# Designing an antibody Fv against ribosomal protein uL24

The target is large ribosomal subunit protein uL24 from Planctomycetota.

Target sequence: MQKIRKGDKVQLIRGAGRPQTKDEKSKPSGEVLIVHPDKGTCIVSGQNLVWKHKKGTGPDNPGGRTQLEAEVQLSNVLYFDEELGRAEKVGFKEMNGRRVRYLKKSGKVIG

Starting Fv, with heavy (H:) and light (L:) chains each numbered sequentially: VH: QVQLQESGPGLVAPSQSLSITCTVSGFSLTSSVVNWVRQPPGKGLEWLGMIWSDGSTEYNSALKSRLSISKDNSKSQVFLKMNSLHTDDTARYYCARLKVTSDNYWGQGTTLTVSS VL: DIVLTQSPASLSASVGETVTITCRASGNIDYYLAWYQQKQGKSPQLLVYYTDFLADGVPSRFSGSGSGTQYSLKINSLQPDDFGSYYCQHLYQLPFTFGGGTKLEIK

In silico complex, binder last:
């Protein structure tokens, strides 16, 4: 069962200490596009952009350079709760015979 | 521009019920939490409860048996209901969108007086 | 429930003085503390969020500090407009309780 799923808004974190910098409108870093559980990584929209060479496949699809999101470590992302405006760690609990995700600080159930 | 506005009955007799409406604009109730807070005359602020965007609720445990928070997303309205009123429930009642950031908005409040 | 204990409950000070208000939490709130100013008859107004960030339009003579369970609001060089009530609130975990308030009066 994954703590971070496709479609989640997330925030990238850096090292120890206070994770939040001053921002009048706290925002997520991006949305999770793909999770690679076996690698312990994910792809986050707009984050970790790298240049990739792309081969042409015809006159209507010429080759060139494009930017794509590279993988980020799941240990470096936190779920972002847009309602409270913060990132939180995700836990699991049982509710009505199902395991659901919840936010460890607020207790909010997120599915 | 974010605004919240409370409206309520003003004066209510003891043992009756309170219903206060919070009308919001500048944000959607389908994506934001709304809190209820009260303040008795000359006293401090007391958190009453909240309703998450998905409609789930949390309550102040001391008042939980008497409180109900609900909403109508299409009308942009949040409702606070409190049963079995006492004179001690006399207070100014606020709705607020509270975040851990600078995005923190309060209504002007509405006064409830509980008196016979 | 995390309880916030504000001190002092009331304070008299003169214009130009520096004052400090404290907010002690019964458990770790990990910087999720806000400070509000409330003028008589008005709604609370955010002064400080996340311990030490000033809300828009708040003068730099206001400052917040703290960590863990101990937090403070400092007001340097008090102005006439600074008199009123001050509340702390934590947004760490539910319920999101308030401190008991500090009434700051002109001496």
């Amino acid at each position: 069962m994954q703590k971070i799923r496709k479609g989640d808004k997330v925030q990238l974190i850096r090292g120890a200490g206070r994770p939040q910098t001053k921002d009048e409108k706290s925002k997520p870093s991006g949305e999770v596009l793909i999770v690679h559980p076996d690698k312990g990584t994910c792809i986050v929209s707009g984050q970790n952009l790298v240049w990739k060479h792309k081969k042409g496949t015809g006159p209507d699809n010429p080759g060139g350079r494009t930017q794509l999101e590279a993988e980020v470590q799941l240990s470096n992302v936190l779920y972002f709760d847009e309602e409270l405006g913060r990132a939180e760690k995700v836990g699991f609990k049982e509710m009505n015979g199902r395991r659901v995700r919840y936010l460890k600080k607020s207790g909010k159930v997120i599915g | 521009q974010v605004q919240l506005q409370e409206s309520g009955p003003g004066l209510v007799a003891p043992s009756q019920s309170l219903s206060i409406t919070c009308t919001v604009s500048g944000f959607s109730l389908t994506s934001s939490v709304v809190n209820w807070v009260r303040q008795p005359p000359g006293k401090g602020l007391e958190w009453l409860g909240m309703i998450w965007s998905d409609g789930s609720t949390e309550y102040n445990s001391a008042l939980k048996s008497r409180l109900s928070i609900s909403k109508d997303n299409s009308k942009s309205q949040v409702f606070l209901k409190m049963n079995s009123l006492h004179t001690d429930d006399t207070a100014r009642y606020y709705c607020a969108r509270l975040k851990v950031t600078s995005d923190n908005y309060w209504g002007q409040g509405t006064t409830l007086t509980v008196s016979s | 429930d995390i309880v916030l204990t504000q001190s002092p409950a009331s304070l008299s000070a003169s214009v130009g003085e520096t004052v400090t208000i404290t907010c002690r939490a019964s458990g770790n709130i990990d910087y999720y503390l806000a400070w509000y100013q409330q003028k008589q008859g008005k709604s609370p107004q955010l002064l400080v969020y996340y311990t030490d960030f000033l809300a828009d339009g708040v003068p730099s003579r206001f400052s917040g500090s703290g960590s863990g369970t101990q937090y403070s609001l400092k007001i340097n060089s008090l102005q006439p407009d600074d008199f009123g009530s001050y509340y702390c609130q934590h947004l760490y975990q539910l319920p999101f309780t308030f401190g008991g308030g500090t009434k700051l009066e002109i001496k």

All structures and binding effects here are computed rather than measured, so they could be mistaken.

## CDR-L2 and CDR-L3

What is the expected affinity change for L:F53Q with L:L91H? A large decrease from the reference, the best design so far, which for now is the starting Fv. The L:F53 ring lies against the target's T21 and K22 (target residues carry no prefix), whereas glutamine keeps only K22. L:H91 retains the backbone hydrogen bond to R86. Lost nonpolar surface may matter, but either mutation could be responsible.

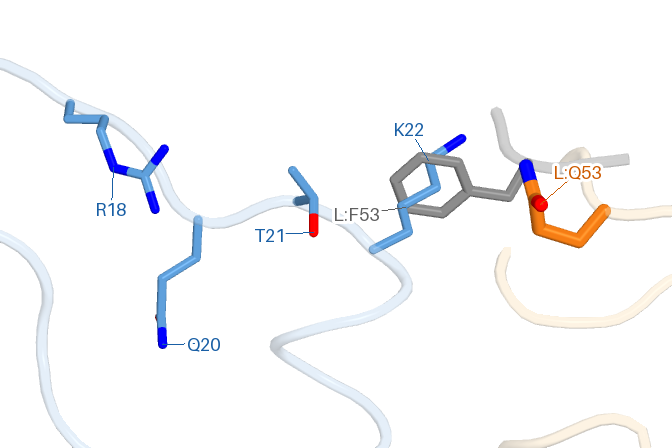
L:F53Q near R18, Q20, T21 and K22, with the old side chain gray, the new one orange and target residues blue. Here and below, any dashes link polar atoms that lie close in one sampled model; the discussion ignores those that don't recur across predictions.

## The heavy chain around E83 and L84

Is predicted binding impaired by H:S53F with H:T101N? Yes, severely. In CDR-H2, phenylalanine trades the serine's side-chain hydrogen bond to E83 for contact with E83 and K108. In CDR-H3, H:N101 adds a hydrogen bond to the S26 backbone. A greasy ring is probably a poor partner for a carboxylate, though it isn't tested alone.

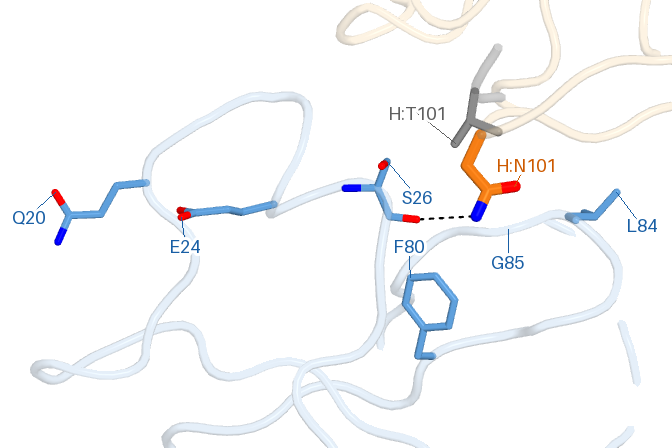
H:T101N with the target's S26, L84 and G85 among its neighbours.

Is the H:S53R, H:L98V mutant predicted to bind worse than the reference? No, it's better. Arginine keeps the backbone hydrogen bond to E83 and forms salt bridges with both E82 and E83. Position H:98, in CDR-H3, only grazes the target before and after. Charge pairing is the tempting explanation, but the mutations share the credit, and both enter the new reference.

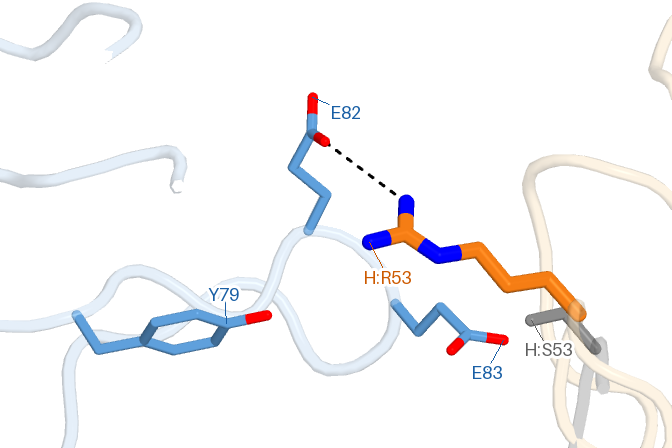
H:S53R beside the target's Y79, E82 and E83.

Is the H:W52F, L:F96L mutant expected to be a stronger binder? No, far weaker, and the complex can't be modelled reliably. In the reference, H:W52 covers E83, L84 and K108, while L:F96 also rests on L84. Shrinking both plausibly leaves that leucine without its hydrophobic cover.

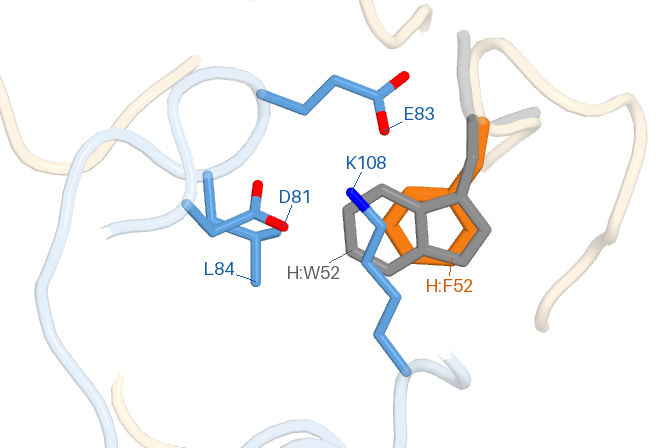
H:W52F with the target's D81, E83, L84 and K108.

## The light chain's aromatic residues

Do the predictions favour H:V98L with L:Y31K? No, the pair is unfavourable. The restored leucine makes no lasting contact. In CDR-L1, lysine gives up the tyrosine's contact with R18, perhaps because like charges repel. The salt bridge from L:D52 to R18 and the backbone hydrogen bond from H:V100 to L84 also disappear.

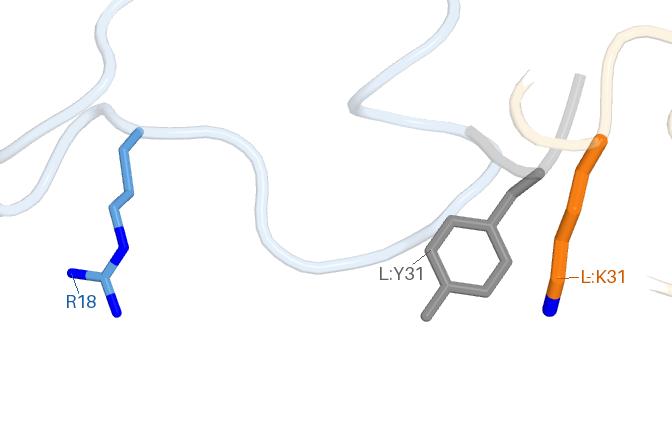
L:Y31K next to the target's R18.

What should happen to affinity with L:Y31K and L:F96R? A steep predicted drop, with no trustworthy binding mode. The two rings being replaced touch R18 and L84. Positive charges beside an arginine and a leucine would suit neither, although that is only an inference.

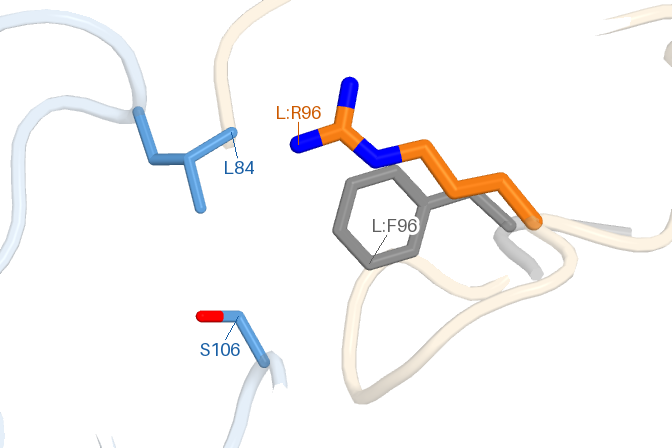
L:F96R laid onto the reference pose, near the target's L84 and S106.

Do L:Y32W and L:Y50F impair modelled binding? Yes, they do. Tryptophan stays against R86 but loses K105. L:F50 gives up the tyrosine's contacts with R18 and P19, including a backbone hydrogen bond, and the L:D52 salt bridge goes too. Even swaps between aromatics appear able to disturb the fit.

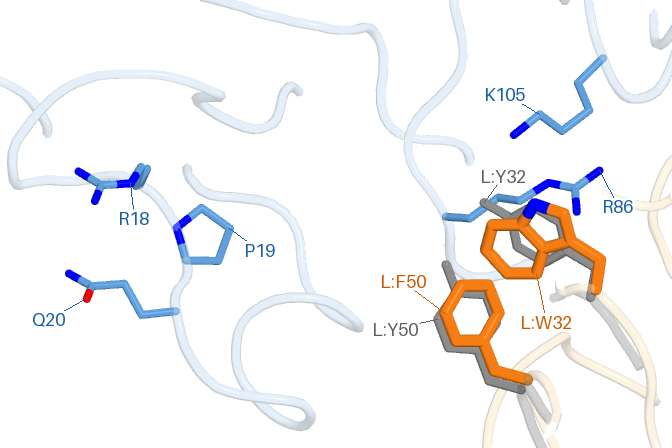
L:Y32W and L:Y50F among the target's R18, P19, Q20, R86 and K105.

## The heavy-chain loops and their light-chain neighbours

Is the H:V33Q, L:D52S mutant computed to bind worse? No, it's comparable, and the reference stays. In CDR-H1, glutamine keeps the valine's contacts with E83 and adds a hydrogen bond to that residue's backbone. Serine forfeits the salt bridge to R18. A gain and a loss may cancel, or both may be small.

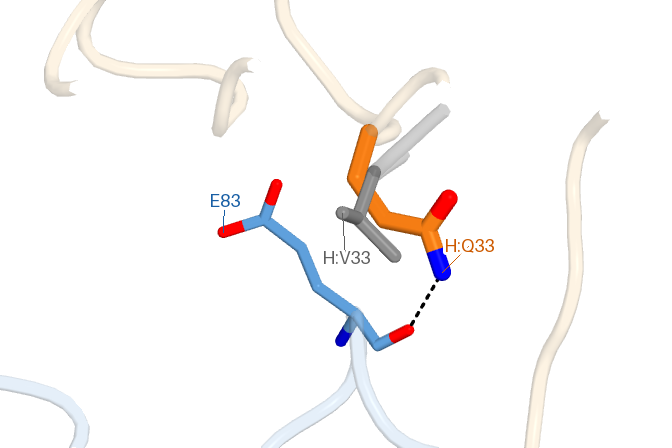
H:V33Q beside the target's E83.

Does pairing H:V33Q with H:D54G give a stronger predicted binder? Yes, stronger. Glutamine again makes its extra hydrogen bond, this time with L:D52 in place. Neither aspartate nor glycine at H:54 holds a steady contact, but removing a negative charge from the loop facing E82 and E83 might help. Their shares can't be separated, and both mutations join the reference.

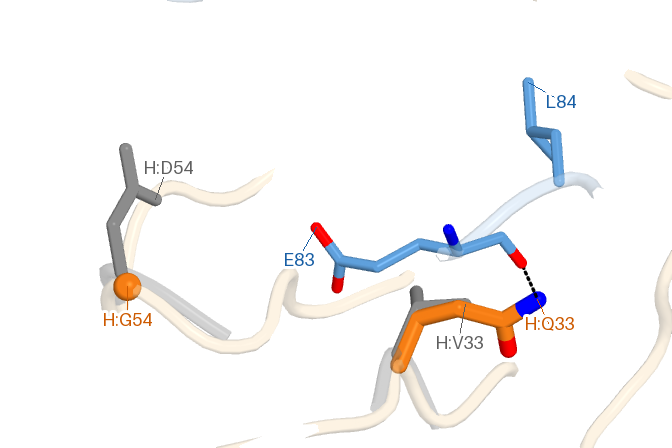
H:V33Q and H:D54G near the target's E83 and L84.

Is H:W52Y with H:V100R a favourable change in the model? No, strongly unfavourable, and no dependable pose emerges. Tyrosine offers L84 a smaller ring than tryptophan. H:V100 normally sits against R86, so an arginine there could bring both crowding and repulsion.

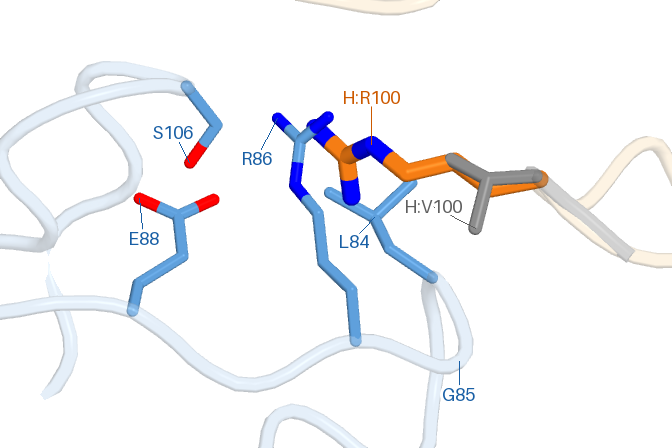
H:V100R laid onto the reference pose, near the target's L84, G85, R86, E88 and S106.

## Facing R86, K105 and S106

How is affinity expected to change with H:V100M and L:Y32E? It falls sharply. Methionine keeps the valine's contacts with L84 and R86, and glutamate gains salt bridges to R86 and K105. Meanwhile, L:Y31 and L:Y50 lose hold of R18. The contacts don't readily explain so large a drop, a reminder that new salt bridges guarantee nothing.

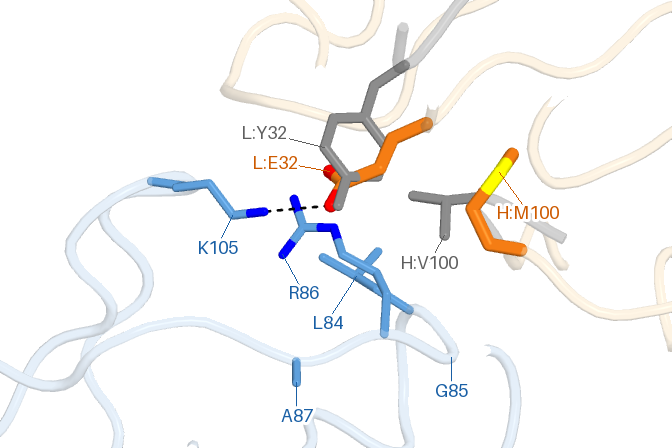
H:V100M and L:Y32E with the target's L84, G85, R86, A87 and K105.

Is predicted binding impaired by H:R53K with L:Y92S? No, it's preserved, and the reference is unchanged. Lysine still touches E83 but lacks the arginine's salt bridges, so its positive charge alone may suffice. L:S92 keeps the backbone hydrogen bond to R86 and loses K105, which L:D30 and L:Y32 now touch.

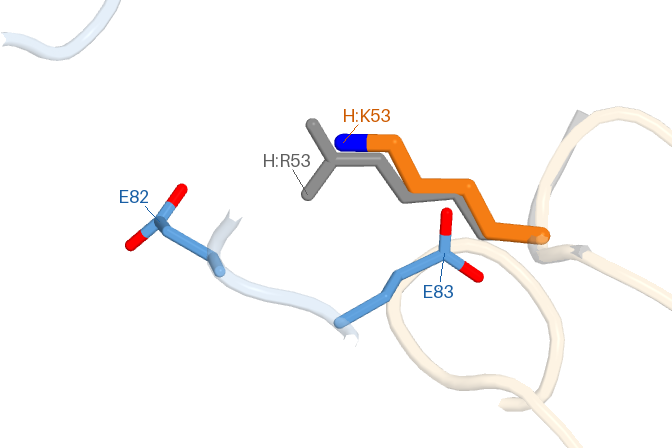
H:R53K beside the target's E82 and E83.

Is the L:T51I, L:L94E mutant expected to bind worse? No, they're about level, so neither mutation is kept. Both residues at L:51 merely brush R18. In CDR-L3, glutamate preserves the backbone hydrogen bond to S106 and adds contact with S106 and G107. A main-chain bond can evidently survive a very different side chain.

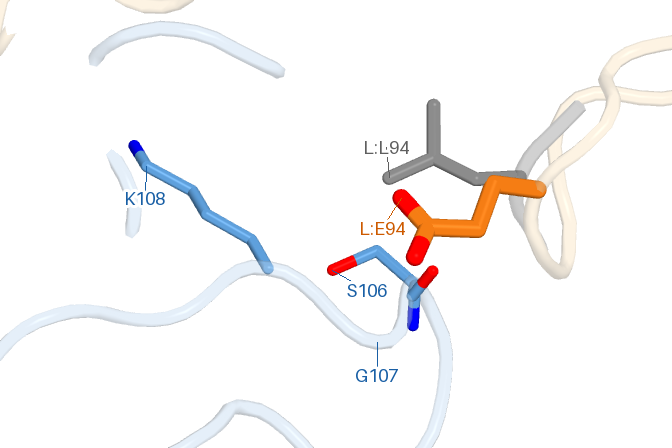
L:L94E near the target's S106, G107 and K108.

Do H:V100A and L:F53Y make a stronger binder in the model? No, a weaker one. Alanine keeps the backbone bond to L84 but no longer reaches R86. Tyrosine, like glutamine before it, holds K22 and loses T21. Both positions give up a contact, so either could carry the cost.

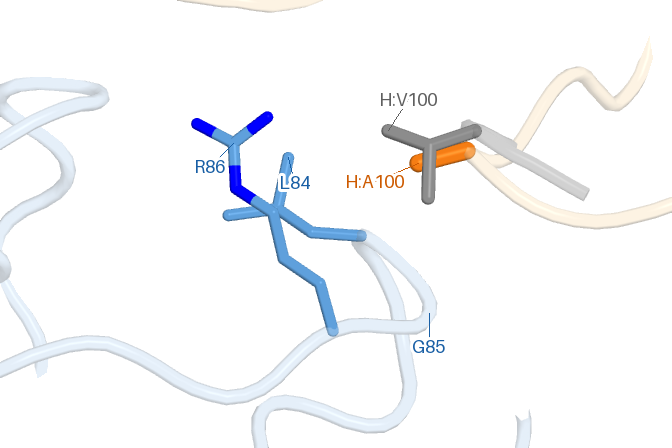
H:V100A with the target's L84, G85 and R86.

## The R18 loop and the E83–L84 patch

Is L:Y50K with L:D52S predicted to be favourable? It's neutral, and isn't carried forward. L:Y50's hydrogen bond to R18 and contact with P19 vanish, as does L:D52's salt bridge. The contacts don't explain this tolerance, but it suggests that losing hold of R18 isn't enough to account for earlier drops.

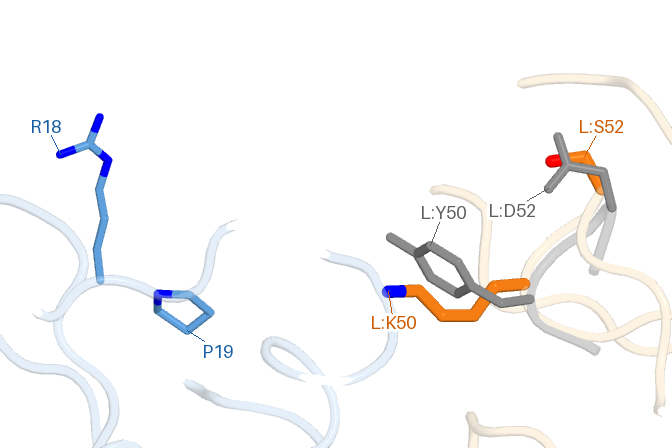
L:Y50K and L:D52S near the target's R18 and P19.

What is the expected affinity change for H:W52Y with L:Y31K? A large decrease. Tyrosine still meets E83 and K108 but misses L84, and lysine again fails to engage R18. Each mutation has fared poorly with other partners, so both are suspect.

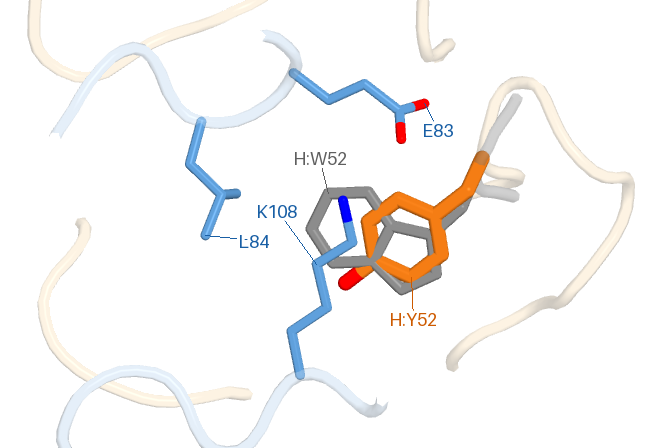
H:W52Y with the target's E83, L84 and K108.

Do L:Y49H and L:L91I impair computed binding? Yes, it suffers. Framework residue L:49 loses its faint touch on K22, while L:I91 keeps the backbone hydrogen bond to R86. These small changes explain little; altered packing within the Fv is one possibility.

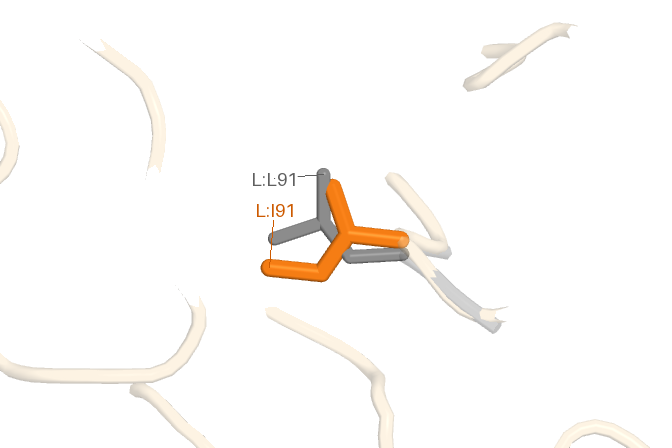
L:L91I, with no target residue close enough to be drawn.

Is the H:Q33T, L:Y49F mutant predicted to bind worse than the reference? Yes, worse. The shorter threonine keeps only the main-chain hydrogen bond to E83, losing the glutamine's other contacts there. L:F49 settles against K22, but L:Q93 and L:L94 let go of S106. Reduced reach toward E83 is a plausible contributor.

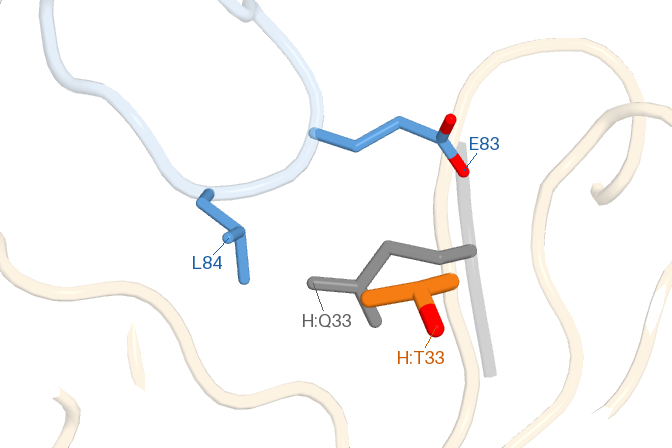
H:Q33T beside the target's E83 and L84.

## What uL24 wants from a binder

The best design carries H:V33Q, H:S53R, H:D54G and H:L98V, with the light chain unchanged. Its interface is modelled confidently, and it is predicted to bind better than the starting Fv.

Final sequence: VH: QVQLQESGPGLVAPSQSLSITCTVSGFSLTSSQVNWVRQPPGKGLEWLGMIWRGGSTEYNSALKSRLSISKDNSKSQVFLKMNSLHTDDTARYYCARVKVTSDNYWGQGTTLTVSS VL: DIVLTQSPASLSASVGETVTITCRASGNIDYYLAWYQQKQGKSPQLLVYYTDFLADGVPSRFSGSGSGTQYSLKINSLQPDDFGSYYCQHLYQLPFTFGGGTKLEIK

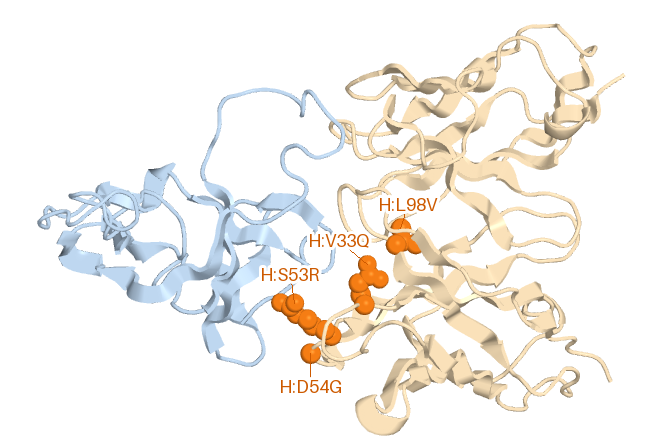
The final complex, with the target pale blue, the binder pale orange and side chains that differ from the start as orange spheres.

Because mutations come in pairs, preferences at single positions are inferences. Around E82 and E83, the predictions favour a positive side chain at H:53 and a long hydrogen bonder such as glutamine at H:33, alongside glycine at H:54 and valine at H:98. H:K99, never varied, also grips this stretch.

For L84, they favour large aromatic cover from H:W52 and L:F96; every mutant replacing either fares far worse. R86 appears to suit H:V100 and L:Y32, supported by backbone hydrogen bonds from L:91 and L:92. Mutants that replace L:Y31, L:F53 or L:L91 also lose ground.

There is more freedom at L:51, L:52, L:92 and L:94, and L:50 tolerates lysine in one pairing. The predictions argue against shrinking the rings around L84, putting positive charges at L:31, L:96 or H:100, and trading an aromatic contact for a salt bridge just because the charges match.